A tryptophan on a strand of the ribosomal silencing factor RsfS is the landmark of this binding site. Around it, strands and a helical stretch present a largely hydrophobic surface with several acidic residues nearby.

The target, RsfS: MQIRDNLNKILQFLADMKAENISYFNVEKLTNITDFMIIVSGRSETHTKALSRNLVDYCKKNKYRPKSVEGDQLGEWICIDFVDIVVHIMTPKVRDFYSIEDLWDISINKETR

The starting design, a 63-residue minibinder: NKITEKEYEELKKIIEEEAEKKKKELQEYGKKKGYPEKAVESLKVLFEAIAQMEIQELKEKLN

Structure prediction before any mutation:
């Protein structure tokens, strides 16, 4: 209940902030590290940093503080750990390098938009 | 649709080896680039989870 509400709010906020290629994976039954992983792209390091700062501020106002934020100094790949949800924000260069798009073809969650 | 047990074991090994290759490449490249340790570990978990799903789908074709 609460996790799904936070997931949906984060996904909508990232869309409103013009994050690209927004996807998530339900890993609840596959690992105990987190329940959901969200992967999005920003258009540039500046955009990824803005997405990160705005998302963290938004979530704090909703009493959903991250445990950690890493990688926001360079902005090529930022990881926001909310414990139950992990958000990866990448530039297109980083995303293309790891062939994230190929993961979609085998995706655990085909309901991503 | 159905596969033999021998075919299953061969395909499972391939899936496991590819997942380990992706995790190893991510770890090595992430170290070189200085990417966040939590980001690298989280994505390695995702690669493993996907491999497990592929193997489960393969197992359902057994017999």
């Amino acid at each position: 209940m609460q996790i799904r509400d936070n997931l949906n709010k984060i996904l909508q906020f990232l869309a409103d902030m013009k994050a690209e290629n927004i996807s998530y994976f339900n890993v609840e039954k596959l690992t105990n590290i987190t329940d959901f992983m969200i992967i999005v792209s920003g258009r540039s390091e500046t955009h990824t940093k803005a997405l990160s700062r705005n998302l963290v501020d938004y979530c704090k106002k909703n009493k959903y503080r991250p445990k950690s934020v890493e990688g926001d100094q360079l902005g090529e790949w930022i990881c926001i750990d909310f414990v139950d949800i992990v958000v990866h924000i990448m530039t297109p260069k980083v995303r293309d390098f790891y062939s994230i798009e190929d993961l979609w073809d085998i995706s655990i969650n085909k309901e991503t938009r | 649709n159905k596969i033999t047990e021998k075919e299953y074991e061969e395909l499972k090994k391939i899936i496991e080896e590819e997942a380990e290759k992706k995790k190893k490449e991510l770890q090595e490249y992430g170290k070189k680039k200085g990417y966040p340790e939590k980001a690298v570990e989280s994505l390695k978990v995702l690669f493993e989870a996907i491999a497990q799903m592929e193997i489960q789908e393969l197992k359902e074709k057994l017999n």

The binder has two helices joined by a loop, and all three segments touch that tryptophan, the target's W77. Every structure and outcome here comes from computational prediction, with nothing measured. Each mutant carries edits to the binder and is compared with the parent, the best design so far.

## Mutant 1: helix 1 and the loop

L to V at position 26, Y to L at 29 and P to N at 36 leave predicted binding about unchanged. The shorter V26 loses the target's W77, while N36 adds a hydrogen bond to its E70, perhaps in compensation.

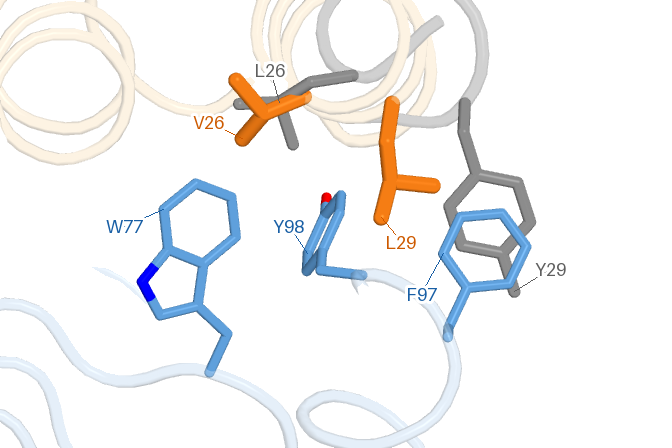
Y to L at 29 and L to V at 26 near W77, F97 and Y98, with old side chains gray, new ones orange and target residues blue. Dashes in these pictures mark polar contacts in a single prediction; the description keeps to bonds found in a majority of the models.

## Mutant 2: replacing two rings

Y to M at position 29, G to I at 30 and F to L at 47 are predicted to be neutral. M29 still meets the target's F97 and Y98, and L47 its L103, so neither ring seems essential.

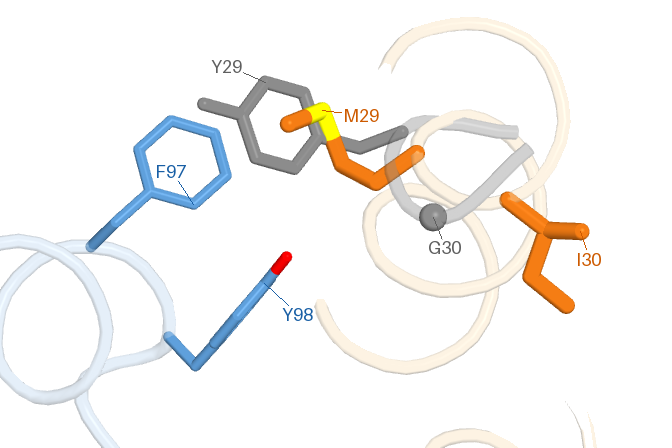
Y to M at 29 and G to I at 30 beside target F97 and Y98.

## Mutant 3: aliphatic side chains

L to M at position 26, Y to L at 35, I to M at 50 and E to I at 54 make little predicted difference. The binder shifts, and I54 reaches the target's W104, but L35 lacks tyrosine's hydrogen bond to target E76.

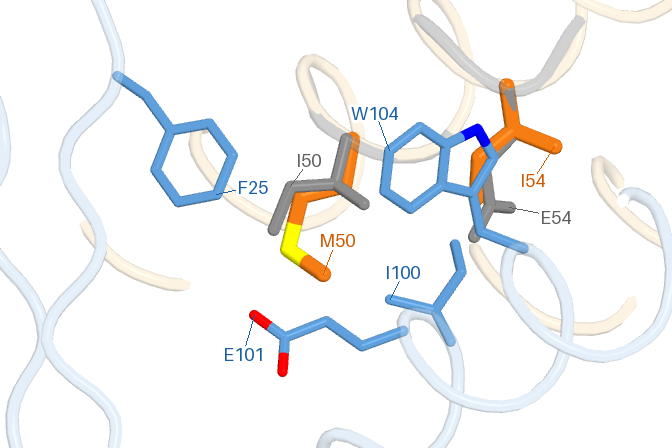
I to M at 50 and E to I at 54 near target F25, I100 and W104, with the old binder overlaid on the new pose.

## Mutant 4: rings on helix 2

K to H at position 33, V to Q at 45, A to W at 49 and E to Y at 54 give a predicted tie. W49 covers the target's F25, V27 and L30, and Y54 hydrogen-bonds to its W104 backbone. Q45 gives up most of valine's packing, which may offset these additions.

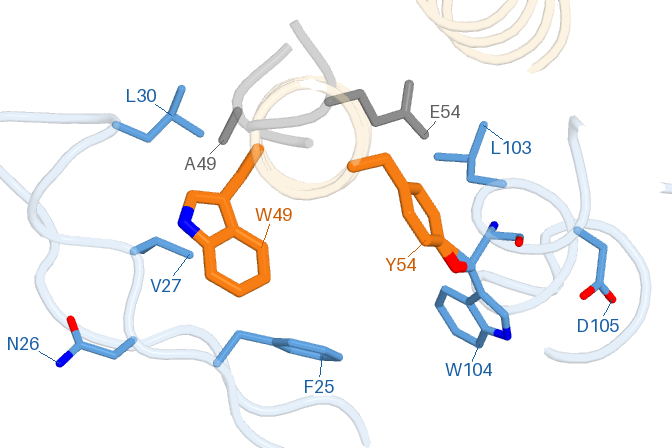
A to W at 49 and E to Y at 54 near target F25, L30 and W104.

## Mutant 5: charges and a ring

Y to R at position 35, A to F at 39, L to D at 43 and A to K at 49 bring a predicted loss. The binder cannot be placed reliably, so its new contacts are unknown. The parent's Y35, A39 and L43 all touch target W77, and burying an aspartate there is probably costly.

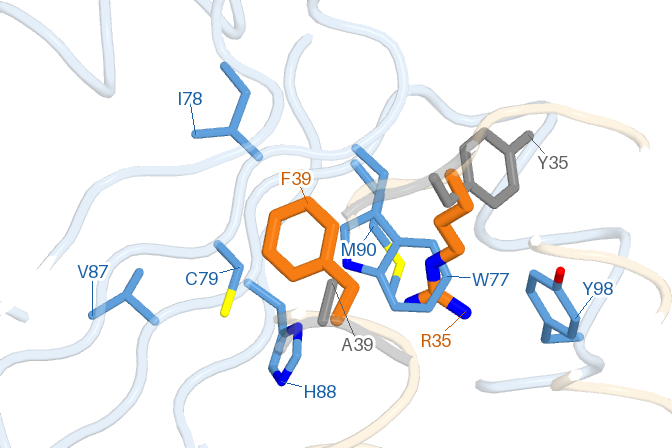
A to F at 39 and Y to R at 35, overlaid on the parent's pose near target W77, C79 and Y98.

## Mutant 6: both helices

A predicted loss follows Y to R at position 29, A to S at 39 and L to P at 46. No trustworthy complex emerges. The parent's L46 rests on target F25, M37 and I39, and proline, lacking a backbone amide hydrogen, may disrupt helix 2 there.

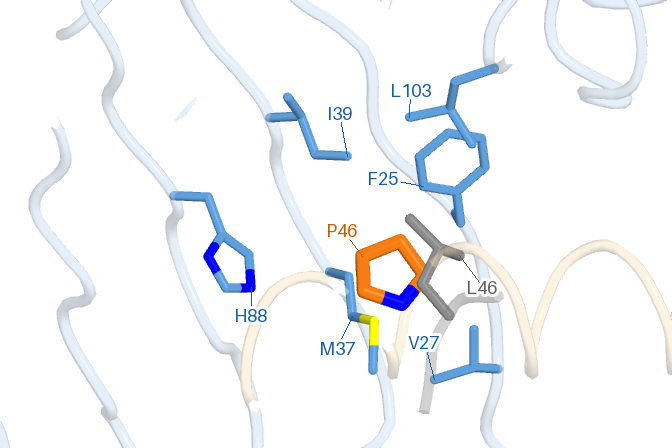
L to P at 46 beside target F25, M37 and I39.

## Mutant 7: relocating aromatics

K to Y at position 22, Y to V at 35, S to K at 42 and F to L at 47 produce a predicted loss, with the binder's placement uncertain. The parent's Y35 and S42 hydrogen-bond to target E76 and H88, respectively. A long, charged lysine may suit serine's place poorly, though its effect is not isolated.

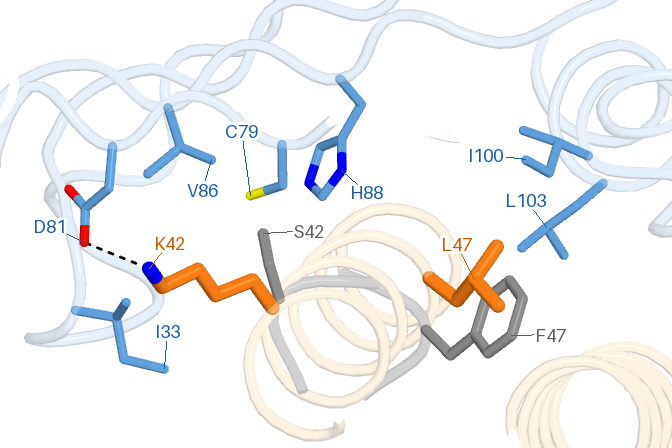
S to K at 42 and F to L at 47 near target V86, H88 and L103.

## Mutant 8: tryptophans and isoleucines

Y to I at position 29, A to W at 39, L to I at 46 and A to W at 49 amount to a predicted loss, without a dependable structure. Mutant 4 tolerates W49, so likelier causes are W39 crowding the target's W77 and C79, or isoleucine's branching fitting poorly where L46 packs.

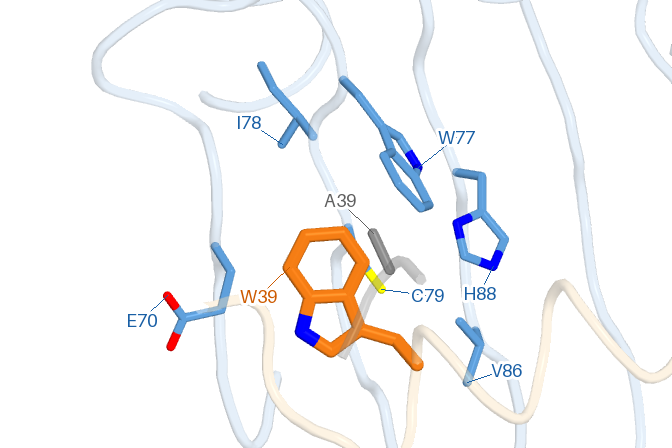
A to W at 39 beside target W77, C79 and H88.

## Mutant 9: similar side chains

With Y to F at position 29, M to I at 53 and L to I at 62, predicted binding holds steady. F29 keeps the target's F97 and Y98, I53 keeps its L30 and I108, and position 62 stays off the interface.

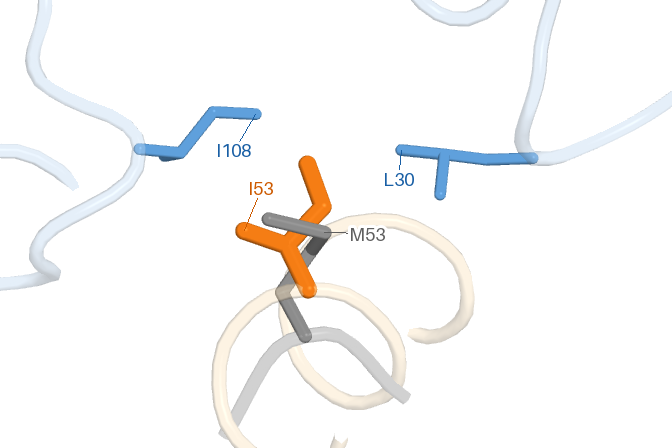
M to I at 53 beside target L30 and I108.

## Mutant 10: around the tryptophan

L to I at position 26, Y to F at 35, P to L at 36 and L to V at 43 yield no clear predicted change. I26, F35 and V43 all retain target W77. Position 35 loses its hydrogen bond to target E76, but the binder's Y29 forms one instead.

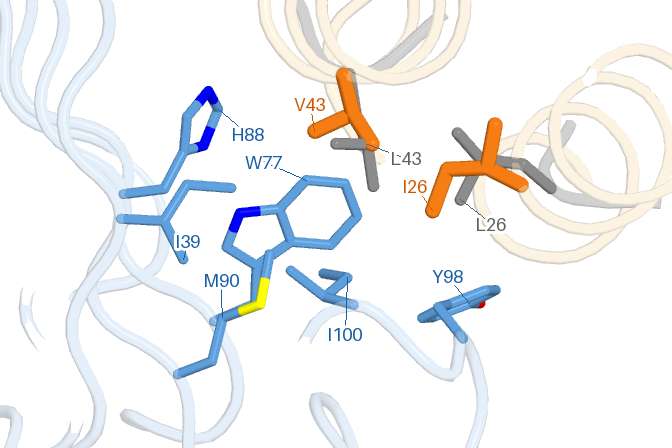
L to V at 43 and L to I at 26 near target W77, H88 and Y98.

## Mutant 11: along helix 2

K to Y at position 38, S to M at 42 and M to I at 53 come out level in the prediction. Y38 replaces a salt bridge to target D81 with a hydrogen bond. M42 trades the hydrogen bond to target H88 for packing against I33, M37 and V86, apparently an even exchange.

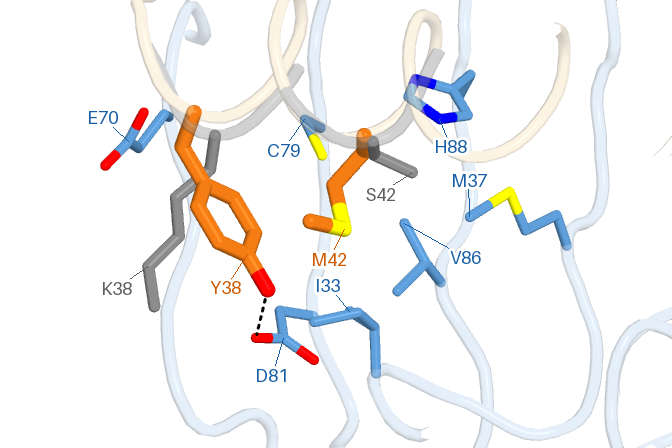
K to Y at 38 and S to M at 42 near target M37, D81 and H88.

## Mutant 12: longer side chains

L to R at position 26, G to R at 30 and A to M at 39 give neither a predicted gain nor a loss. As the binder shifts, M39 adds the target's E70 and I78 to alanine's contacts, while R26 loses W77. The starting design remains the parent.

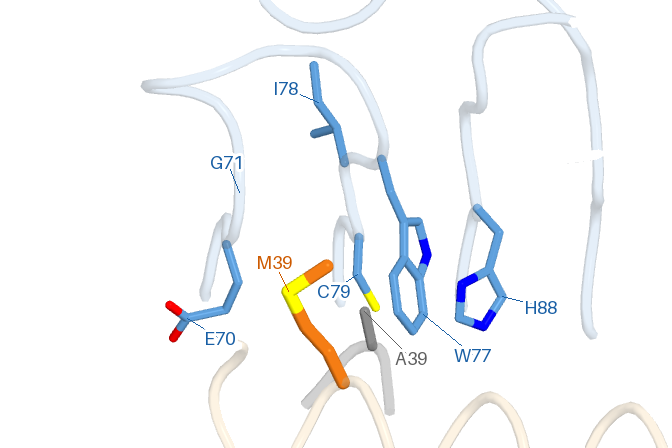
A to M at 39 near target E70, W77, I78 and C79.

## Mutant 13: the loop and helix 2

P to H at position 36, L to E at 46, F to Y at 47 and A to V at 49 lead to a predicted loss. The binding geometry is unresolved, but glutamate plausibly suits the target's nonpolar F25, M37 and I39 less well than leucine does.

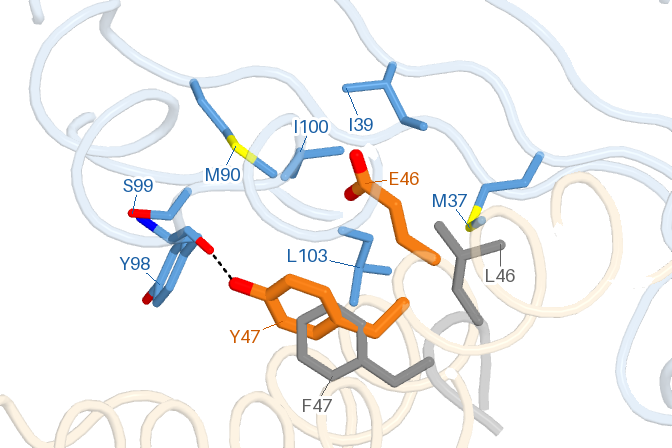
L to E at 46 and F to Y at 47 near target M37, I39 and L103.

## Mutant 14: two glutamates and a tyrosine

E to T at position 18, Y to S at 29 and E to I at 54 deliver a large predicted gain. Neither glutamate has a stable contact, whereas T18 meets target L103 and I106, and I54 meets L103 and W104. S29 gives up target F97 but hydrogen-bonds to Y98. The binder's L11, I14 and I15 also join the interface.

Removing charge may let both helices settle against this hydrophobic stretch. I54 also appears in the neutral mutant 3, so credit belongs to the combination, which becomes the parent.

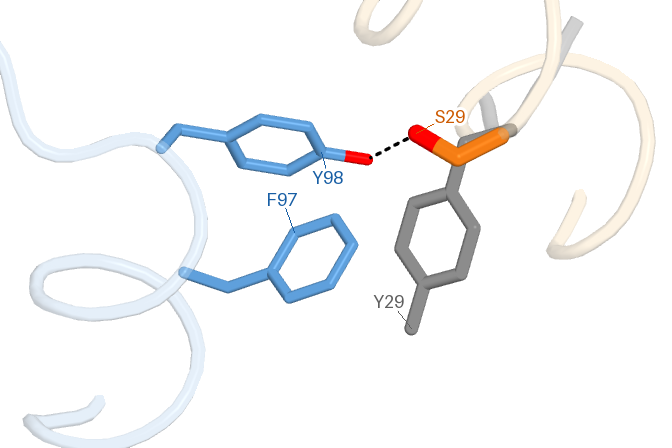
Y to S at 29 beside target F97 and Y98.

## Mutant 15: facing the strands

K to R at position 21, A to L at 39, L to F at 43 and Q to E at 52 give a predicted gain. L39 adds the target's I78 to W77 and C79. F43 keeps W77 and exchanges Y98 for H88, M90 and I100, so fuller packing around the tryptophan is a likely explanation. E52 rests against target L30, and R21 stays clear. All four edits carry forward.

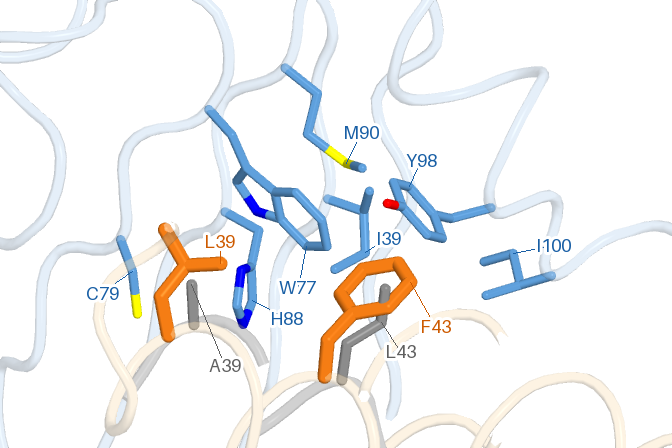
L to F at 43 and A to L at 39 near target W77, C79, H88 and M90.

## Mutant 16: mostly helix 1

For L to D at position 11, A to I at 19, E to L at 25 and V to I at 45, the result is a predicted gain. I19 sits against target L103, which alanine only grazes, and L25 finds F97, suggesting better coverage of the target's helical stretch. I45 keeps valine's contacts with target T31 and I33, and D11 is peripheral. This mutant becomes the parent.

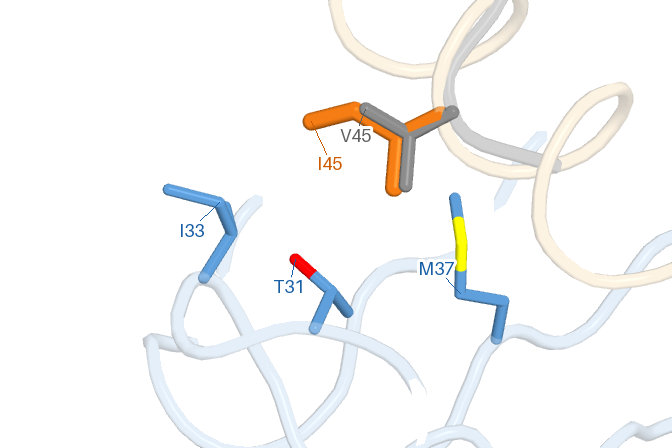
V to I at 45 near target T31, I33 and M37.

## Mutant 17: facing the helical stretch

K to L at position 13, I to L at 19, K to Y at 22 and I to F at 54 cause a large predicted loss. Y22 cannot keep lysine's salt bridge to target D102, and the binder's L19, F54 and unedited I50 all lose target L103. Both charge and shape may contribute. The parent is retained.

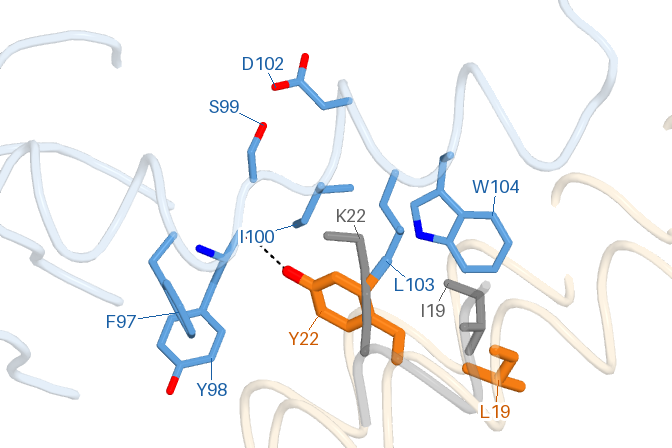
K to Y at 22 and I to L at 19 near target Y98, D102 and L103.

## What RsfS wants from a binder

The best design is mutant 16, which also carries the edits of mutants 14 and 15. Its interface is modelled with confidence, and its predicted gain over the start is large.

The final design: NKITEKEYEEDKKIIEETIERKKKLLQESGKKKGYPEKLVESFKILFEAIAEMIIQELKEKLN

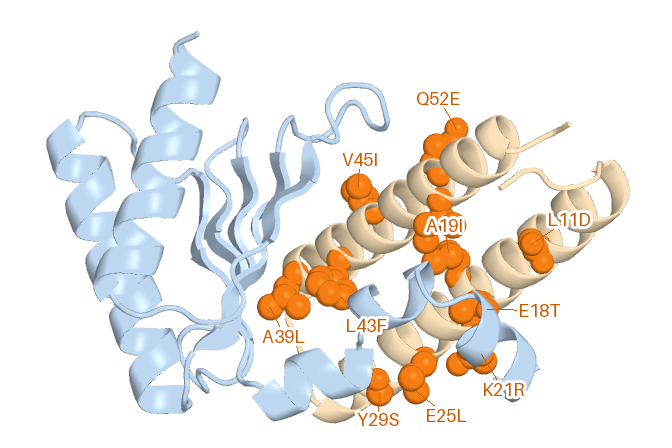
The final complex, with the target pale blue, the binder pale orange and side chains that differ from the start as orange spheres.

The predictions favor a broad hydrophobic face. The binder's L26, Y35, L39 and F43 surround target W77, while its L46 covers F25, M37 and I39. Along the target's helical stretch, they favor binder isoleucines at 19, 50 and 54 against L103, and leucine at 25 against F97. Polar groups complete the face: binder K22 pairs with target D102, and the hydroxyls of S29, Y35 and S42 bond to Y98, E76 and H88, respectively, though these three positions accept some nonpolar replacements.

Because the edits come in groups, the cautions are inferences. The predictions disfavor replacing L46, putting charge at 42 or 43, placing an aromatic ring at 39, and giving up the K22 salt bridge together with the packing around target L103.